Q: The target is a STAS/SEC14 domain-containing protein from Archangiaceae: MTIQREWKFGTHTAHFEQPDILWVKIHGETTLQDAIALSELYGELGNKHPYFVVTDLTDATSVETEAREHVSKSINPGWFLGSVYIGAGFVQKAVAKSLAFVHAMTGKLTFDMHFVATEPEARELIARERAQLSTRVA

The starting nanobody is: QVQLVESGGGLVQPGRSLRLSCAASGYTISNAAMAWYRQAPGKQRELVASIITESDTMYADSVKGRFTISRDNGKNTVYLQMNSLKPEDTAVYYCNVLLFDYWGQGTQVTVSS

Predicted complex (target, then binder):
């Protein structure tokens, strides 16, 4: 399987770690163009196989209103095994939870959402989630 | 067409209480997170409280234990109960639909002796 391993969009970057982790690093403001590019990447990967997405918000600042609206309409929760945010502030947590609530209200499948301070914590969380998923499937 | 109208602000002494209301029209508040922000003169607007469900609320550390966000879906109205008010709570308070960034015009709260 040959998947593009790294992406850049605006001031942001992403890379895919086999077998199932997309790492996203947000730097500065997220524009509508950035949200469109990211949403397309999410779908391209997720339509093949669901994955864990880790979003590092440590250096994030703001999100354009149109970008926020685009994400709320374009994300398919079925793309994700789980979602982990690194370094989310108070507002960013509220927005992320609001998005998950809107998807749950529409009857879509939901995924677990986690907030951590560091990449090692994110890896520990994903290891636990993988163990739980294996138990359910088995 | 979304309209949010805040009310209930005023001048009060430290230690007193106020209850802010935000009446919504053109939007059903039970379908999304609702929030209260505040902006003091010369400061950035800051998130004070948000509510997704009755059991899923979040508060800024500066107001935790003193402020309570709630809503009445039947009246399509969000509330902010503000107890033990301090001079530092002086600000214009804004109601907001968090995900879609819809804002009211605000209501002034002044806490002064």
């Amino acid at each position: 399987m040959t998947i593009q391993r790294e992406w850049k969009f605006g001031t942001h970057t992403a890379h895919f770690e086999q077998p199932d982790i997309l790492w996203v690093k947000i730097h500065g403001e997220t524009t509508l163009q950035d949200a469109i590019a990211l949403s397309e990447l999410y779908g391209e990967l997720g339509n093949k196989h669901p994955y864990f997405v880790v979003t590092d918000l440590t250096d994030a600042t703001s999100v354009e209103t149109e970008a926020r609206e685009h994400v709320s309409k374009s994300i398919n929760p079925g793309w994700f095994l789980g979602s982990v945010y690194i370094g989310a502030g108070f507002v960013q947590k509220a927005v992320a939870k609001s998005l998950a609530f809107v998807h749950a209200m529409t009857g879509k499948l939901t995924f677990d959402m986690h907030f951590v301070a560091t990449e090692p914590e994110a890896r520990e969380l994903i290891a636990r989630e993988r163990a739980q998923l294996s138990t359910r499937v088995a | 067409q979304v309209q949010l109208v805040e009310s209930g602000g005023g001048l009060v002494q430290p230690g007193r209480s106020l209850r802010l209301s935000c009446a919504a029209s053109g939007y059903t508040i039970s379908n999304a997170a609702m929030a209260w922000y505040r902006q003091a003169p010369g400061k950035q607007r800051e998130l004070v409280a948000s509510i997704i469900t009755e059991s899923d609320t979040m508060y800024a550390d500066s107001v935790k234990g003193r402020f309570t966000i709630s809503r009445d879906n039947g009246k399509n109205t969000v509330y902010l109960q503000m107890n033990s008010l301090k001079p530092e709570d002086t600000a214009v308070y804004y109601c907001n639909v968090l995900l879609f960034d819809y804002w009211g015009q605000g209501t002034q709260v002044t806490v002064s002796s």

How does it sit, numbering each chain sequentially?

A: It lies against target helices. Its CDR2 covers target F90, K93, A94, K97 and F101, with a salt bridge from binder D56 to K97. CDR3 reaches target T65, R68, E69, A94, S98 and V102, while framework L47 and A60 rest on target F90. All structures and binding effects here are computed predictions, not measurements.

Q: What do binder mutations I52V and D56E do?

A: The design ranks lower, so the start remains the incumbent. In CDR2, I52 lies against target K97 and F101, and D56 pairs with K97. Shortening one and lengthening the other may spoil that fit, but the variant cannot be placed reliably.

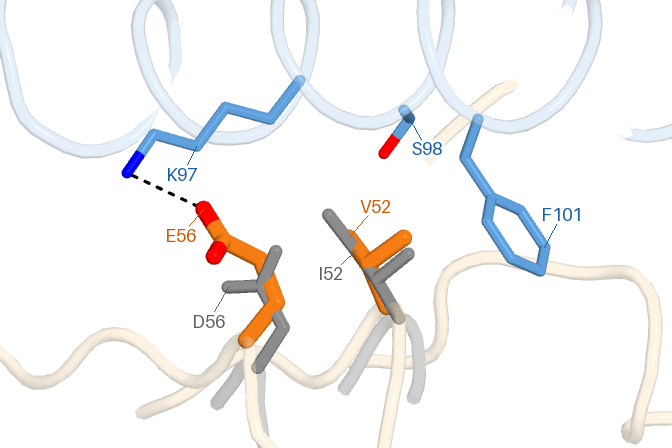
I52V and D56E near target K97, S98 and F101, with old side chains gray, new ones orange and target residues blue. Only one of the repeated predictions is pictured each time, with dashes for its possible hydrogen bonds; some don't hold up in repeat predictions, and the text doesn't count them.

Q: What about A33G in CDR1?

A: It is predicted to boost binding and becomes the incumbent. Alanine rests against target S98, whereas glycine makes a backbone hydrogen bond to it, and binder I52 now reaches S98 too. Removing the methyl group probably allows a closer approach.

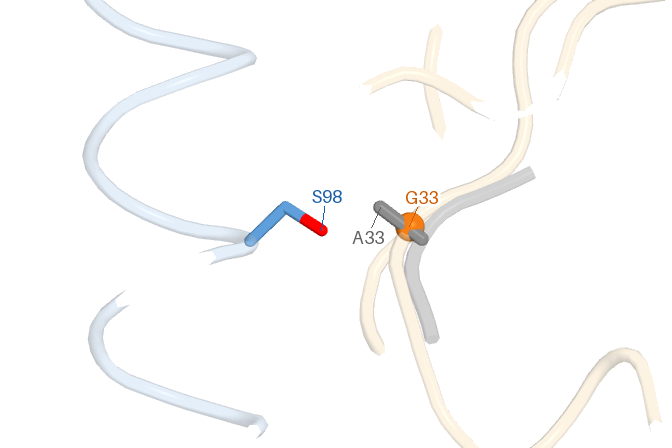
A33G beside target S98.

Q: And N31Y, I52T and F100N?

A: That design ranks far lower. In the incumbent, N31 grazes the target, I52 contacts target K97, S98 and F101, and F100 leans on target E69. Making the latter two smaller and polar could cost packing, though no trustworthy pose confirms it.

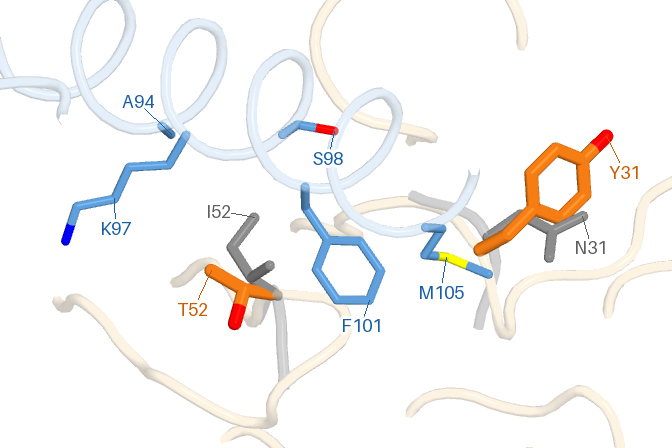
I52T and N31Y laid onto the earlier design's pose, near target K97, F101 and M105.

Q: How do G33Q, L98F and Y102F fare?

A: They are expected to hurt badly. Binder G33 and L98 make backbone hydrogen bonds to target S98 and R68 respectively, while Y102 only skims target E69. The new arrangement is uncertain, but bulk at 33 or 98 may crowd the helix.

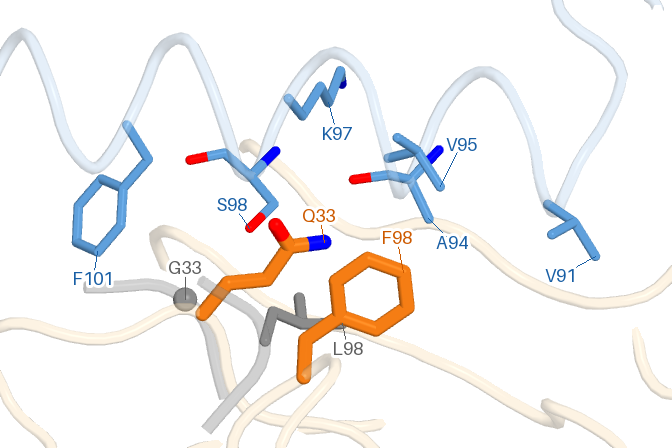
L98F and G33Q near target A94, V95 and S98.

Q: What happens with A32R, D56K and L99V?

A: The combination is predicted to be severely damaging, and its placement is unclear. Binder A32 is peripheral, but L99 contacts target S98, L99 and V102, and D56K puts a positive charge where target K97 had an acidic partner. Repulsion is plausible, though not isolated.

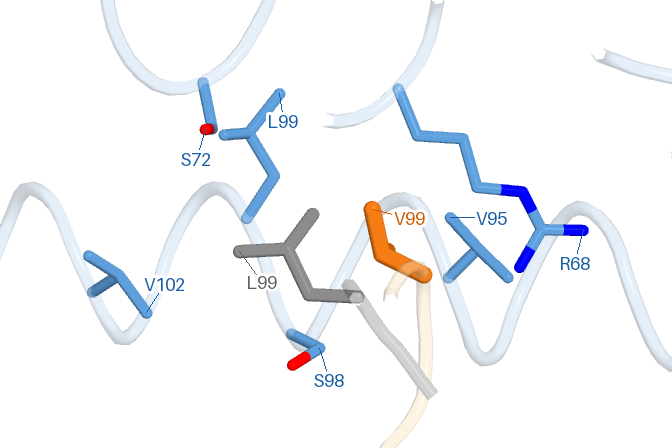
L99V laid onto the earlier design's pose, near target S98, L99 and V102.

Q: And N31S, S50Y and M58E?

A: This design ranks higher and is the new incumbent. In CDR2, S50 hardly reaches target A94, whereas tyrosine lies against F90, A94 and K97 and hydrogen-bonds to K97. That may outweigh the packing that binder M58 gives up on target F90, K93 and A94. Position 31 stays marginal, and the mutations share the credit.

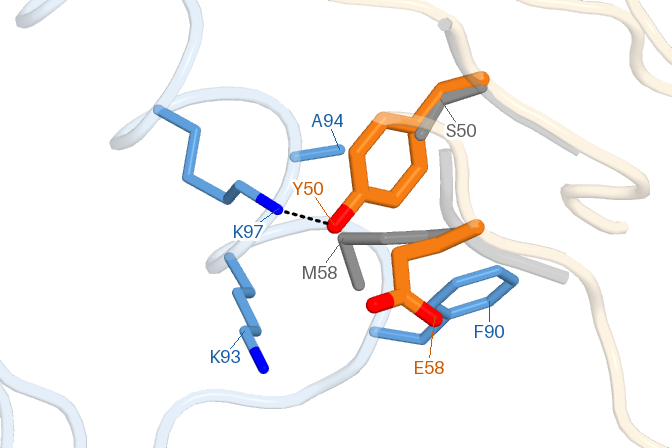
M58E and S50Y with target F90, K93, A94 and K97.

Q: What does L98M do in CDR3?

A: It is predicted to diminish binding, so leucine stays. Methionine keeps contact with target A94 but loses S98 and the backbone hydrogen bond to R68. A branched aliphatic side chain may hold the loop in place better.

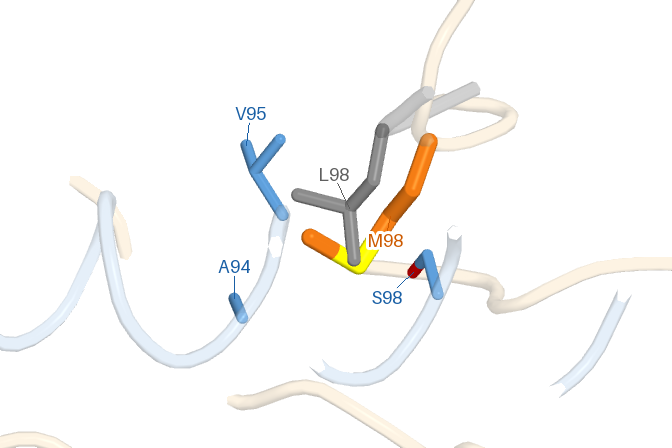
L98M beside target A94, V95 and S98.

Q: And L99I next door?

A: It is predicted to be tolerated, ranking about level, and the incumbent stands. Both isomers touch target L99 and V102, and isoleucine trades S72 for S98, apparently an even exchange.

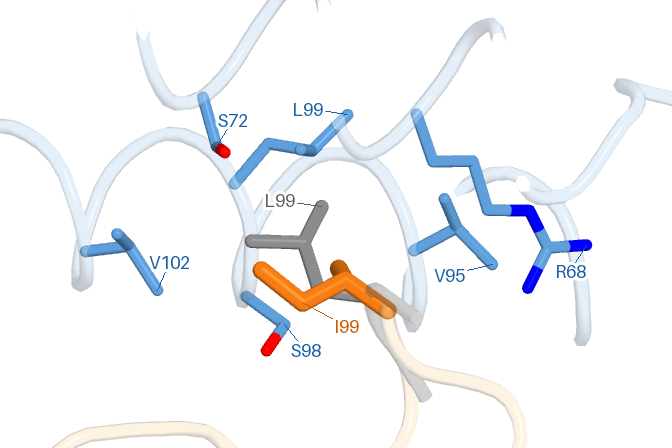
L99I among target S72, S98, L99 and V102.

Q: What if L99I comes with Y59Q and F100H?

A: Together they are expected to help, and all carry forward. Histidine keeps phenylalanine's contact with target E69 and adds a hydrogen bond, suiting that acidic neighbor. Binder E58 gains packing on target F90 and a salt bridge to K93, while position 59 still only brushes F90. Since L99I alone is neutral, the other mutations probably matter.

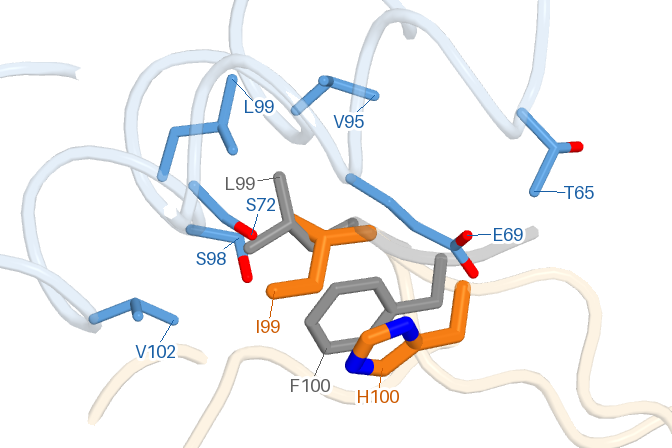
L99I and F100H near target E69, S98 and L99.

Q: How about I52G and I99F?

A: The pair ranks far lower, with no dependable pose. Glycine removes the side chain covering target K97, S98 and F101, and phenylalanine may fit poorly where isoleucine meets target S98 and L99. Either could be responsible.

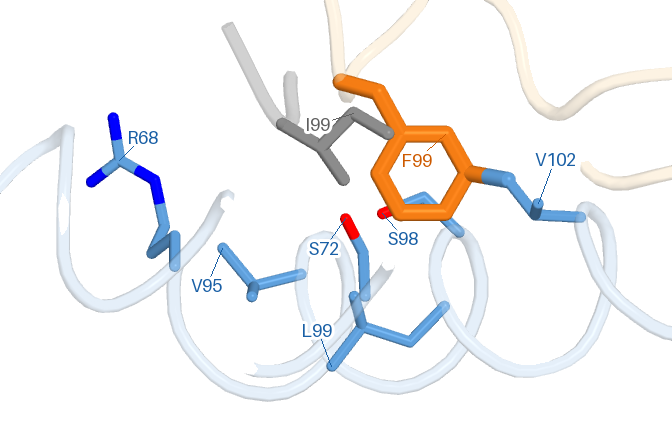
I99F near target V95, S98 and L99.

Q: What comes of A32E and L98I?

A: They are predicted to be advantageous, giving a new incumbent. Binder I98 keeps leucine's contacts, including the backbone bond to target R68, and adds V95, while I99 gains target E69. Binder E32 only grazes target F101, and G33 loses its bond to S98. Fuller CDR3 packing may explain the net gain.

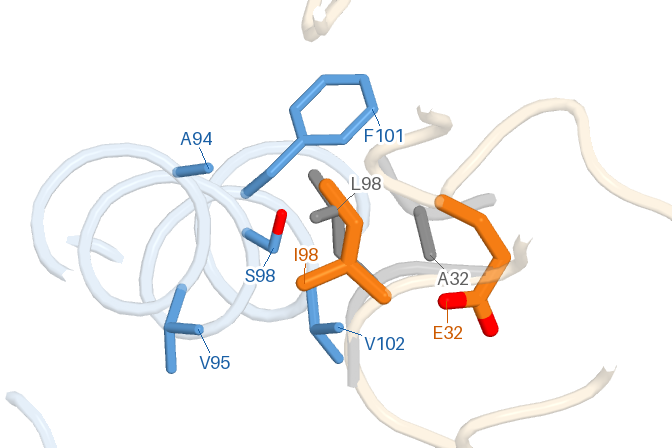
L98I and A32E with target A94, V95, S98 and F101.

Q: And Q59Y, I99E and D101Y?

A: These are predicted to diminish binding sharply. Binder D101 hydrogen-bonds to target T65 and pairs with R68, whereas tyrosine merely rests on T65. Binder E99 bonds to the backbone of target L99 but brings charge into greasy surroundings, a likely cost. Position 59 remains marginal, binder H100 loses target E69, and E58 loses its bridge to K93.

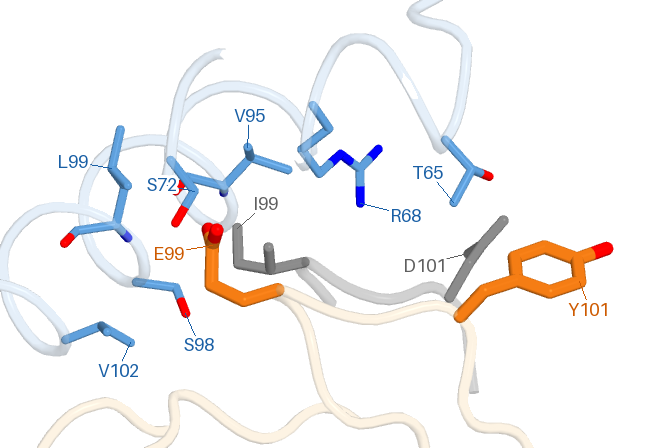
I99E and D101Y near target T65, R68, L99 and V102.

Q: What about S31D, D56G and H100G?

A: The design ranks lower. The glycines give up the salt bridge to target K97 and the hydrogen bond to E69, and position 31 loosens from target M105. Binder E58 also loses its bridge to K93. Binder G33 regains its bond to S98, apparently without making up the difference.

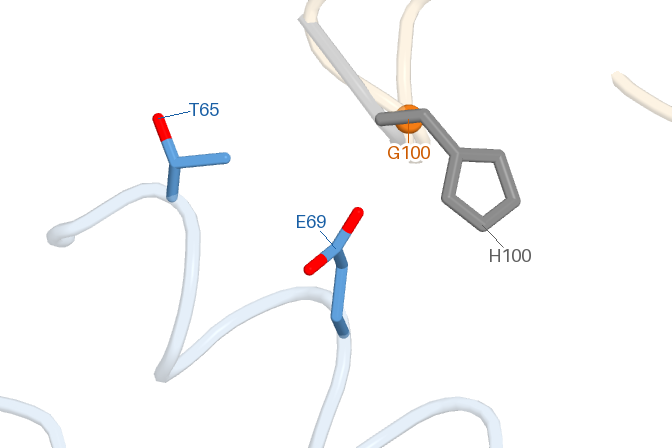
H100G beside target T65 and E69.

Q: How do S30F, Y50F and I99F compare?

A: They are expected to hurt greatly. Binder F30 gains target M105, but F50 lacks the hydroxyl that bonds to K97. Binder F99 trades target E69 and S98 for S72 and V95, and H100 loses E69, suggesting that the larger ring displaces CDR3.

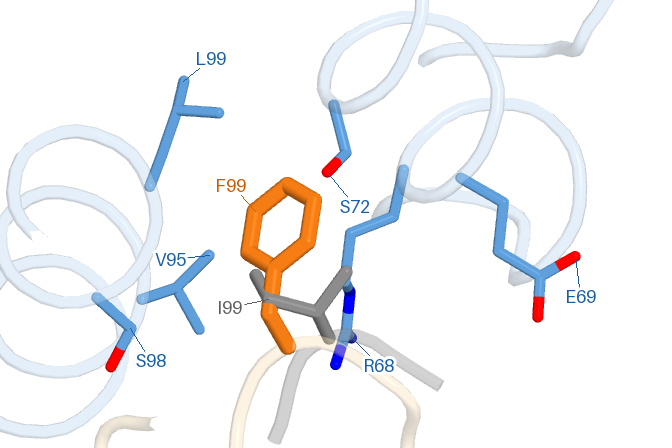
I99F among target R68, E69, S72, V95 and L99.

Q: And S31E, Y50F and I52F?

A: This set is predicted to be tolerated, ranking about the same, so the incumbent stays. Binder E31 still touches target M105, and F52 keeps isoleucine's partners. Binder F50 loses target K97 but retains F90 and A94, so the hydroxyl seems dispensable here, unless the other mutations compensate.

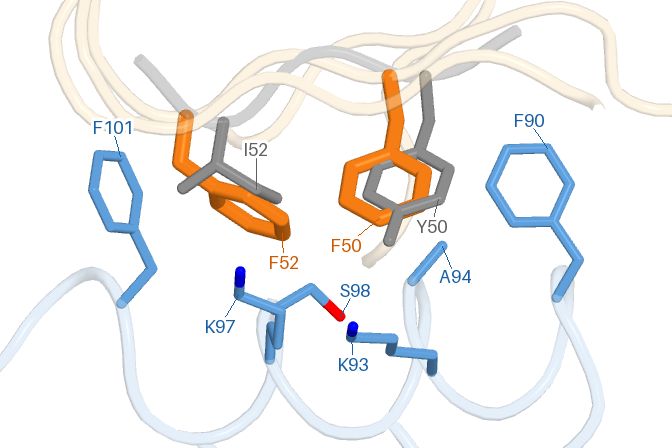
Y50F and I52F with target F90, A94, K97 and F101.

Q: Which design is best overall?

A: The one carrying N31S, A32E, A33G, S50Y, M58E, Y59Q, L98I, L99I and F100H ranks far higher than the start, with a confidently predicted interface: QVQLVESGGGLVQPGRSLRLSCAASGYTISSEGMAWYRQAPGKQRELVAYIITESDTEQADSVKGRFTISRDNGKNTVYLQMNSLKPEDTAVYYCNVIIHDYWGQGTQVTVSS

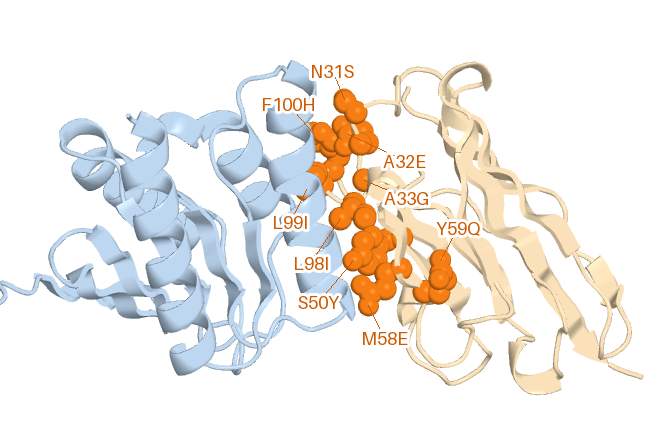
The whole final complex, with the target pale blue, the binder pale orange and side chains that differ from the start as orange spheres.

Q: What does this target want from a binder?

A: The predictions favor close packing on its helices, flanked by polar partners. On the binder, that means glycine at 33, an aromatic ring at 50 against target F90 and A94, a sizable hydrophobe at 52 against target F101, and isoleucine or leucine at 98 and 99. Acidic residues at 56, 58 and 101 complement target K97, K93 and R68 respectively, and histidine at 100 suits target E69.

They disfavor methionine at 98. Less certainly, because those mutations come in groups, they also disfavor bulk at 33, shrinking 52, phenylalanine at 98 or 99, charge at 99, and removing the polar partners at 56, 100 and 101.